The site on this acyl carrier protein (ACP) from Micromonospora poses a mixed chemical problem. Hydrophobic side chains lie beside acidic groups, serine hydroxyls and exposed backbone, so a binder must cover a greasy surface without stranding polar atoms away from water. The binder here is a nanobody. All structures and outcomes below are computed predictions, and none comes from an assay.

Target sequence: MAEVVTRMAALLARVLEDPALAQEVTADTNLLLDLGIDSLHMITFLLAVEEEFDVEIDFESLDSIHLESVKAFCHFALDGDGR

Starting nanobody: AVQLQASGGGFVQPGGSLRLSCAASGFTFSESDMGWFRQAPGKEREFVSSIMALINITNYADSVKGRFTISRDNSKNTVYLQMNSLRAEDTATYYCAKLEGGSTSPGYAYWGQGTQVTVSS

Co-folded model of the target and the binder:
Amino acid sequence: MAEVVTRMAALLARVLEDPALAQEVTADTNLLLDLGIDSLHMITFLLAVEEEFDVEIDFESLDSIHLESVKAFCHFALDGDGR
Amino acid sequence: AVQLQASGGGFVQPGGSLRLSCAASGFTFSESDMGWFRQAPGKEREFVSSIMALINITNYADSVKGRFTISRDNSKNTVYLQMNSLRAEDTATYYCAKLEGGSTSPGYAYWGQGTQVTVSS
């Protein structure tokens, strides 16, 4: 979990063009309320996650409850089917 | 220029419902994140709800979650706020906003004229 959160923080820092996020983002960070990510940056981030972790994210199943923390997002995006 | 025209406010009893509408022009509505904020007299303007343009995500302040529903109709350049189970503390002027960067902060938004919602028995 800690390594995954560190990698997520790095992706968020790159996508949002804010290098400080690499050290500020934690497992409890709310992507919507704490980071204020807009729809273009959200799509860019989701695609970056797919590439970084070699997964397929179901954009149609994504909901605000999955974005209330980085931990919840990691479970949604990475605890997928048994690939 | 960005123009936002909110309407649909009024007087309603507690437990009642209202639907607010916001007509938008002067920007590419279908690519813009939109939101609702409110301000009661003597209080700071606060976030109520937002809706993303490019992905199917909505966001709500905790105080309205489960009672309010935001929606949009890109063919009419209009954003809506369905307000159910209204309470006296929902009394405020409601403002629709074009959001910059998806922020829930008032400092990152373009505002229209507000519409008054009054919830009183």

Numbering is sequential along each chain and follows no antibody scheme. At the start, the nanobody's Asp33, in CDR1, hydrogen-bonds to target Ser39. CDR2 supplies packing through Met52, Leu54, Ile55, Ile57 and Asn59, while framework Lys65 forms a salt bridge with target Glu68. Each trial modifies the incumbent, the best design so far, and is compared with it.

## Trial 1: positions 59 and 103

The nanobody takes two swaps, asparagine 59 to valine and, in CDR3, serine 103 to isoleucine. Asn59 rests against target Leu32, and Ser103 grazes target Gly36. For this variant, the predicted strength of binding grows greatly, and it becomes the incumbent.

Val59 contacts target Leu32 and Leu33. Ile103 covers target Gly36 and Ile37 and makes a backbone-to-backbone hydrogen bond with Gly36, although the nanobody's Leu54 loses its backbone bond to target Ser39. Hydrophobic side chains probably suit this patch better than polar ones, but this trial cannot divide the credit.

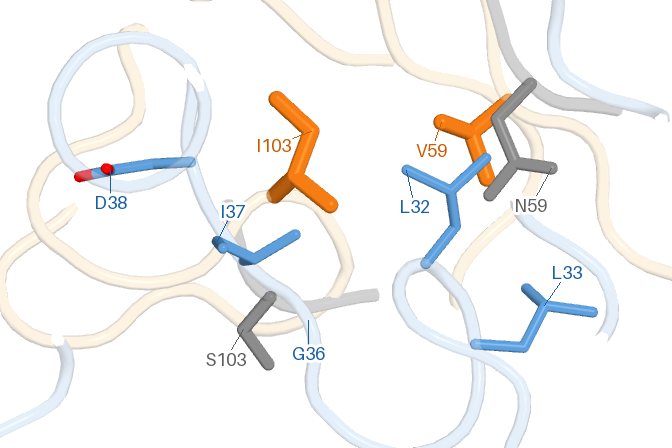
Serine 103 to isoleucine and asparagine 59 to valine, with old side chains gray, new ones orange, and target Leu32, Leu33, Gly36, Ile37 and Asp38 blue. Throughout, dashed lines are the polar contacts of just the one model drawn; the text counts only contacts that most of the models share.

## Trial 2: position 104

The swap is threonine 104 to proline, at a CDR3 residue that brushes target Leu32, Leu33 and Gly36. The way I read the prediction, this is a loss for binding.

Pro104 keeps only a faint contact with Gly36. The nanobody's Ile103 loses its backbone bond, and its Met52 leaves target Met42. Proline's ring may force the loop out of a useful shape.

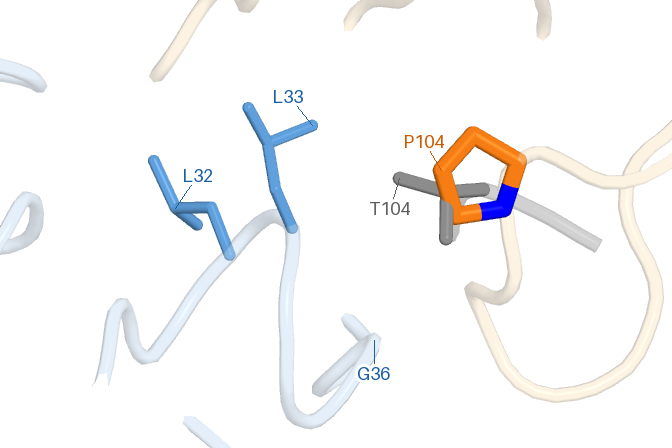
Threonine 104 to proline, beside target Leu32, Leu33 and Gly36.

## Trial 3: positions 59 and 104

Valine 59 to asparagine comes with threonine 104 to tyrosine. Val59 lies against target Leu32 and Leu33, which Thr104 only skims. The computed consequence is that binding worsens sharply.

Asn59 retains only Leu32, and Tyr104 makes just glancing contacts despite its size. Ile103 no longer sits snugly on target Gly36 and Ile37. Poorer coverage of this patch is the likely cost, and either swap could be responsible.

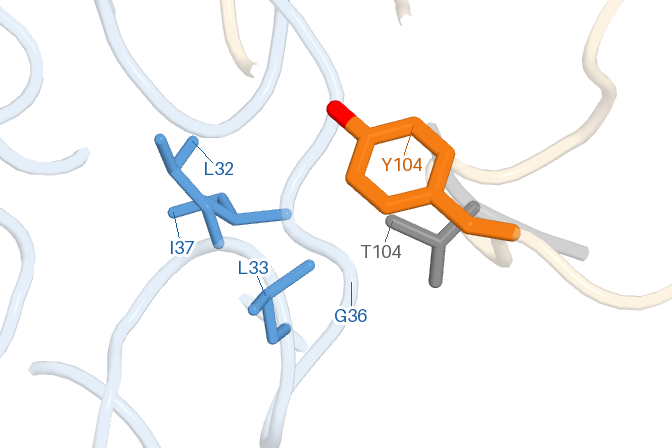
Threonine 104 to tyrosine, with target Leu32, Leu33, Gly36 and Ile37.

## Trial 4: position 58

Threonine 58 to serine removes a methyl group from a CDR2 residue that just reaches target Ser64. For this variant, the predicted strength of binding persists about unchanged, and the incumbent stays.

Ser58 makes the same marginal contact, which suggests that the methyl contributes little.

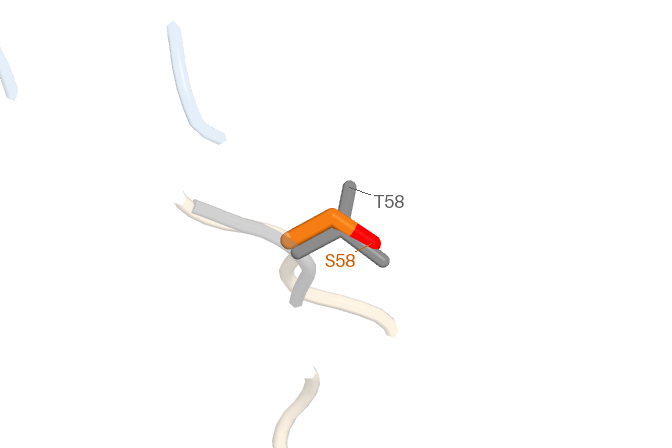
Threonine 58 to serine, with no target residue near enough to draw.

## Trial 5: positions 33 and 56

The swaps are aspartate 33 to serine and asparagine 56 to methionine. Asp33 hydrogen-bonds to both the backbone and side chain of target Ser39, close to the like-charged target Asp38. Asn56 grazes target Leu62. As I see it, the pair is a large predicted loss for binding.

The nanobody can no longer be placed reliably, so there are no new contacts to interpret. Serine may be unable to replace the carboxylate's hydrogen bonds, but the methionine could also be at fault.

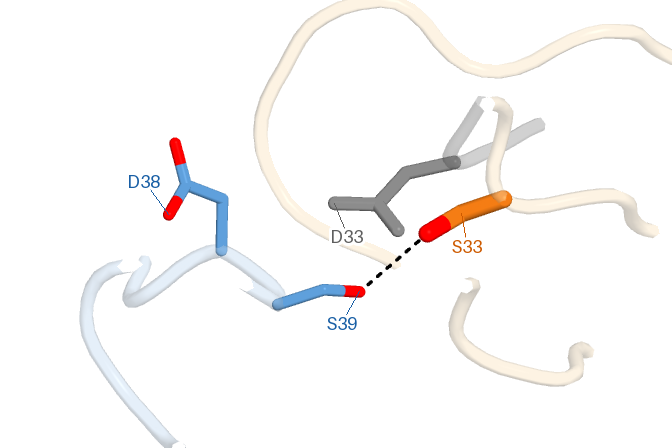
Aspartate 33 to serine, with target Asp38 and Ser39.

## Trial 6: position 55

Isoleucine 55 to phenylalanine changes a CDR2 residue in loose contact with target Met42, Leu46, Phe59 and Leu62. The modelled consequence is that binding improves, and Phe55 joins the incumbent.

The ring settles against target Ser39, Met42, Ile43, Leu46 and Leu62. The backbones of nanobody Ala53 and Leu54 gain hydrogen bonds to Ser39, while Met52 and Leu54 give up some packing. The larger side chain probably fills a hydrophobic hollow that isoleucine leaves partly empty.

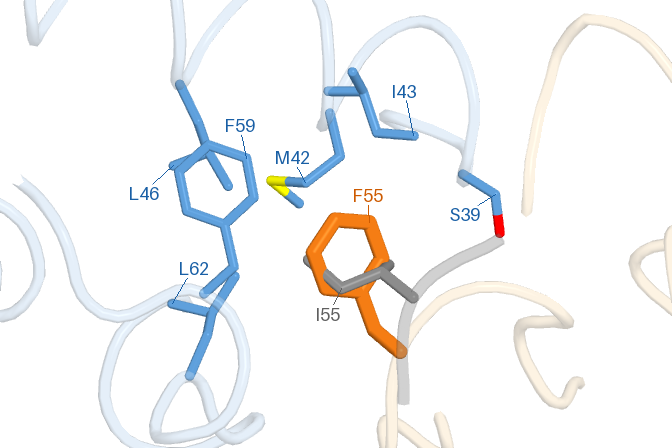
Isoleucine 55 to phenylalanine, among target Ser39, Met42, Ile43, Leu46, Phe59 and Leu62.

## Trial 7: positions 55 and 103

Phenylalanine 55 to isoleucine is paired with isoleucine 103 to serine. Phe55 occupies the hollow around target Met42, and Ile103 lies along target Gly36, Ile37 and Asp38. For this variant, the expected strength of binding shrinks greatly.

Ile55 holds only Met42, and Ser103 scarcely reaches Gly36, with the backbone bond gone. Both hydrophobic patches appear to suffer, though their shares cannot be separated here.

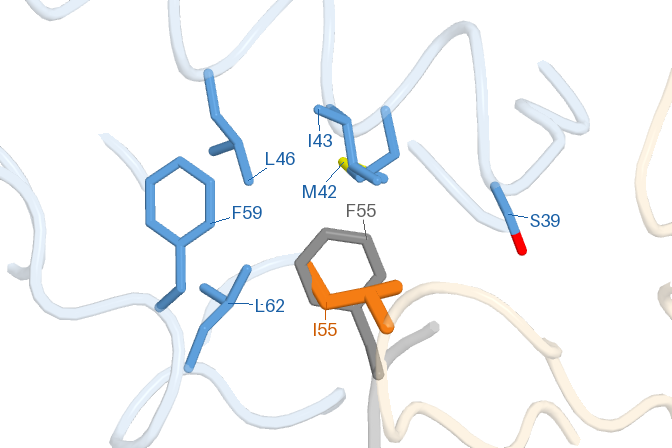
Phenylalanine 55 to isoleucine, with target Ser39, Met42, Ile43, Leu46, Phe59 and Leu62.

## Trial 8: position 102

Glycine 102 to alanine adds a methyl where CDR3 passes lightly over target Gly36 and Asp38. To my eye, the prediction shows a loss for binding.

Ala102 presses closer to Gly36, but the nanobody's Ile57 loses contact with target Leu67. The loop may need glycine's backbone freedom, or the methyl may nudge the nanobody out of position.

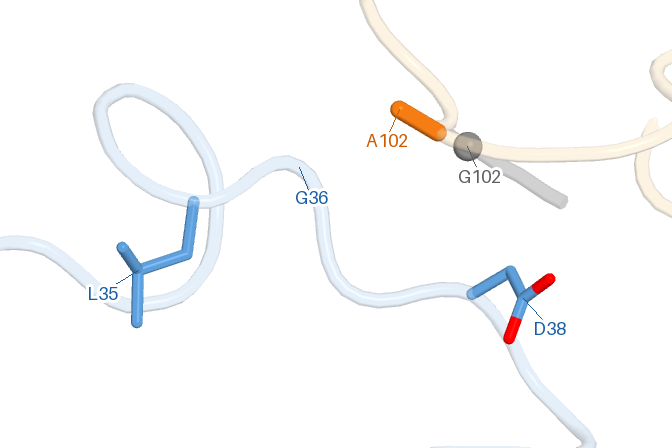
Glycine 102 to alanine, near target Leu35, Gly36 and Asp38.

## Trial 9: position 53

Alanine 53 to glycine removes a methyl from a CDR2 residue whose backbone bonds to target Ser39. The computed consequence is that binding improves, and Gly53 is carried forward.

Gly53 makes the same bond, so the contacts do not explain the gain. Possibly glycine lets the loop sit against Ser39 with less strain.

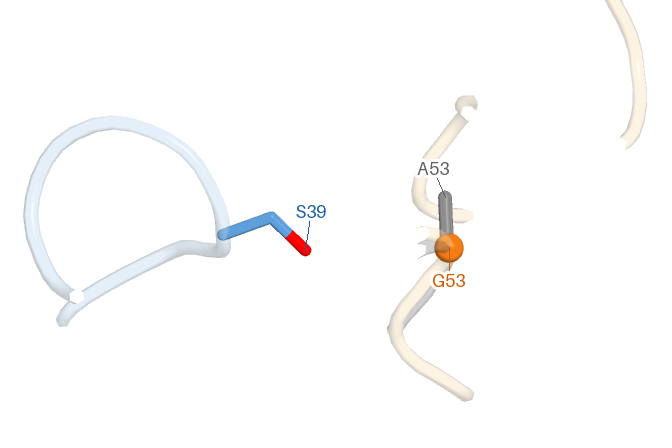
Alanine 53 to glycine, beside target Ser39.

## Trial 10: position 55

The swap is phenylalanine 55 to isoleucine, on its own. The ring now contacts target Ser39, Met42, Ile43, Leu46, Phe59 and Leu62. For this variant, the predicted strength of binding shrinks.

Ile55 merely skims the hollow, and nanobody Gly53 and Leu54 lose their backbone bonds to Ser39. This mirrors trial 6 and suggests that the ring both fills space and helps seat the neighboring backbone.

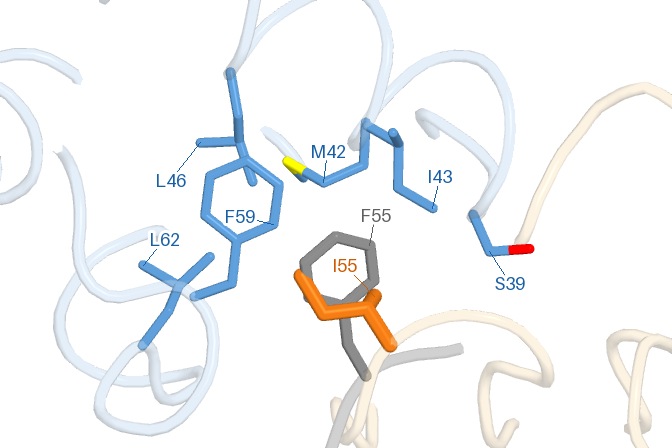
Phenylalanine 55 to isoleucine, facing target Ser39, Met42, Ile43, Leu46, Phe59 and Leu62.

## Trial 11: position 53

Glycine 53 to tyrosine puts a large ring on a residue that meets target Ser39 through a backbone bond. The way I see it, this is a modelled loss for binding.

Tyr53 keeps the bond and leans on Ser39, while the nanobody's Phe55 loses its own contact there. With both alanine and tyrosine trailing glycine, a side chain here probably crowds or strains the loop.

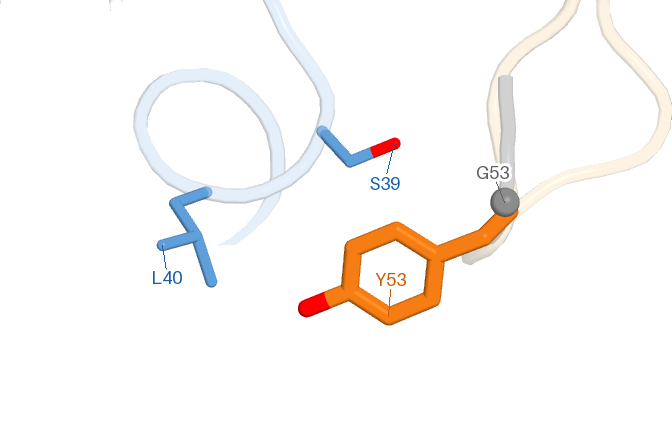
Glycine 53 to tyrosine, with target Ser39 and Leu40.

## Trial 12: position 103

Isoleucine 103 to leucine moves a branch in the side chain. Ile103 contacts target Leu32, Gly36 and Ile37 and bonds to the Gly36 backbone. The predicted consequence is that binding worsens.

Leu103 preserves that bond and the Ile37 contact, but trades packing against Leu32 and Gly36 for target Asp38. Shape seems to matter, since a charged aspartate is a poorer partner for a hydrocarbon side chain.

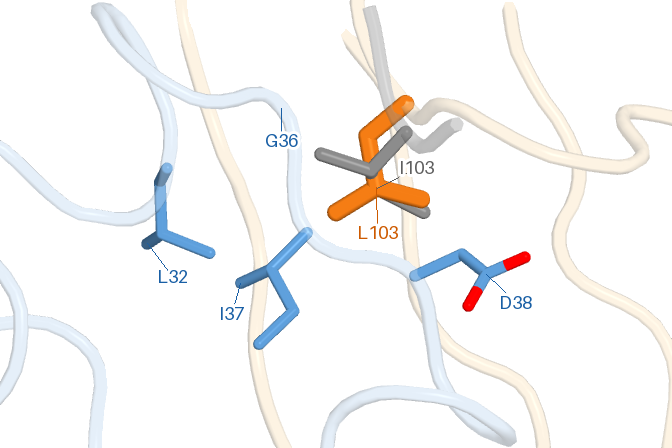
Isoleucine 103 to leucine, with target Leu32, Gly36, Ile37 and Asp38.

## Trial 13: position 104

Threonine 104 to proline is now tried with Gly53 and Phe55 in place. Thr104 still brushes target Leu32, Leu33 and Gly36. For this variant, the computed strength of binding shrinks sharply.

Pro104 grazes target Leu35 and Gly36, and Ile103 loses its packing against target Gly36 and Ile37. Every variant at position 104 has disturbed Ile103, so threonine probably serves to support its neighbor.

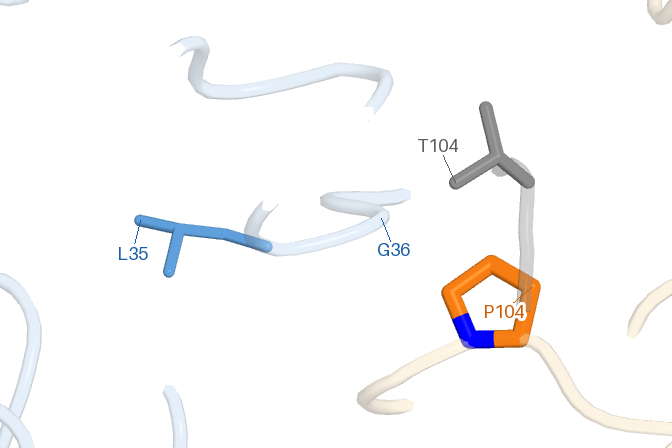
Threonine 104 to proline near target Leu35 and Gly36, with the old binder laid onto the new pose.

## Trial 14: position 33

Aspartate 33 to leucine replaces the carboxylate that bonds to target Ser39 and sits near target Asp38. I read the prediction as a large loss for binding.

Leu33 contacts target Leu32, Gly36 and Asp38, but the hydrogen bonds vanish and the pose shifts. Among other changes, nanobody Leu54 leaves target Ile43 and Phe55 leaves target Phe59. The bonds to Ser39 likely fix the nanobody's orientation, which outweighs any repulsion between the aspartates.

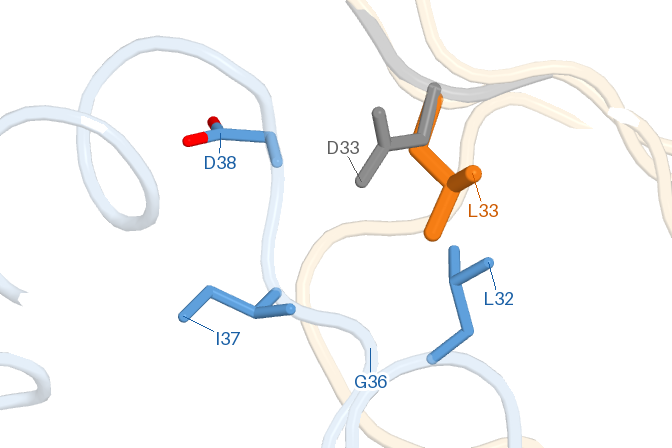
Aspartate 33 to leucine near target Leu32, Gly36, Ile37 and Asp38, with the old binder laid onto the new pose.

## Trial 15: positions 55 and 103

Phenylalanine 55 to isoleucine and isoleucine 103 to serine are now combined alongside Gly53. Phe55 fills its hollow, and Ile103 covers target Leu32, Gly36 and Ile37. The modelled consequence is that binding worsens greatly.

Ile55 keeps only target Ser39 and Met42, and Ser103 hardly meets Gly36. Backbone bonds from nanobody Gly53 to target Ser39 and from Gly101 to target Asp38 also disappear. The drop exceeds that of trial 10, implying that Ile103 makes a contribution of its own.

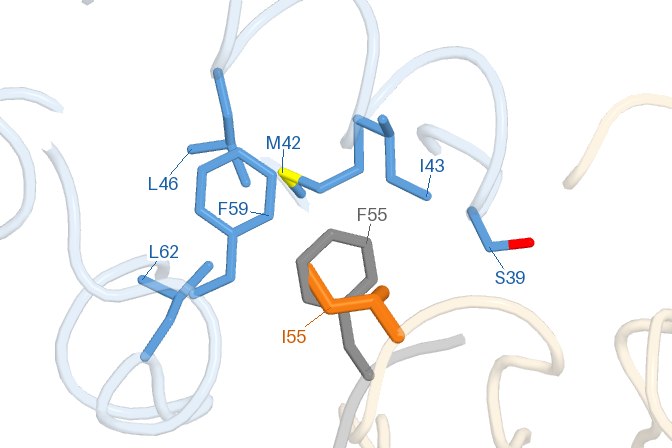
Phenylalanine 55 to isoleucine, among target Ser39, Met42, Ile43, Leu46, Phe59 and Leu62.

## Trial 16: positions 52 and 58

The swaps are methionine 52 to lysine and threonine 58 to histidine. Met52 rests on target Asp38, and Thr58 skims target Ser64. For this variant, the predicted strength of binding shrinks drastically.

No trustworthy arrangement of the complex emerges. Lysine might seem a natural partner for Asp38, but burying its charge near hydrophobic residues could be costly. The histidine's role cannot be separated out.

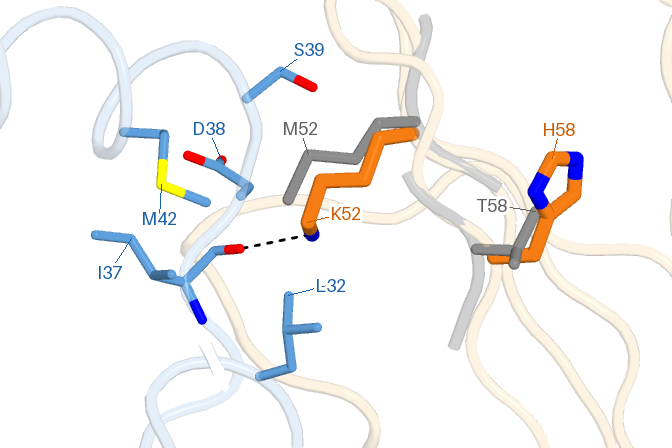
Methionine 52 to lysine and threonine 58 to histidine, with target Leu32, Ile37, Asp38, Ser39 and Met42.

## What this target wants

The best design is the incumbent from trial 9, which differs from the start by Gly53, Phe55, Val59 and Ile103. It is predicted to bind far better than the starting nanobody, with a confidently modelled interface.

Final nanobody: AVQLQASGGGFVQPGGSLRLSCAASGFTFSESDMGWFRQAPGKEREFVSSIMGLFNITVYADSVKGRFTISRDNSKNTVYLQMNSLRAEDTATYYCAKLEGGITSPGYAYWGQGTQVTVSS

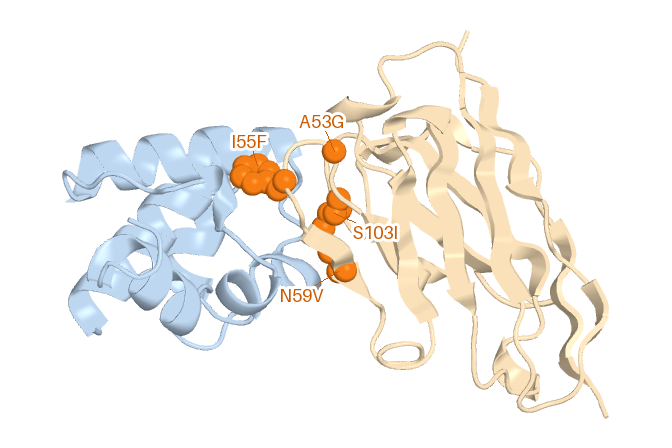
The whole final complex, with the target pale blue, the binder pale orange and the side chains that differ from the start as orange spheres.

The predictions favor a polar anchor flanked by well-fitted hydrophobic groups. The nanobody's Asp33 and the backbones of Gly53 and Leu54 hydrogen-bond to target Ser39. On one side, an aromatic ring at position 55 fills the hollow lined by target Met42, Ile43, Leu46, Phe59 and Leu62. On the other, isoleucine at 103 covers target Leu32, Gly36 and Ile37. Nanobody Met52, Leu54, Ile57 and Val59 complete the packing, though none is tested alone.

The predictions also favor glycine at binder positions 53 and 102 and threonine at 104, while 58 tolerates serine. They argue against trading the Asp33 hydrogen bonds for hydrophobic contact, shrinking residue 55, reshaping residue 103 or placing proline after it, and, less certainly, putting a charge at position 52.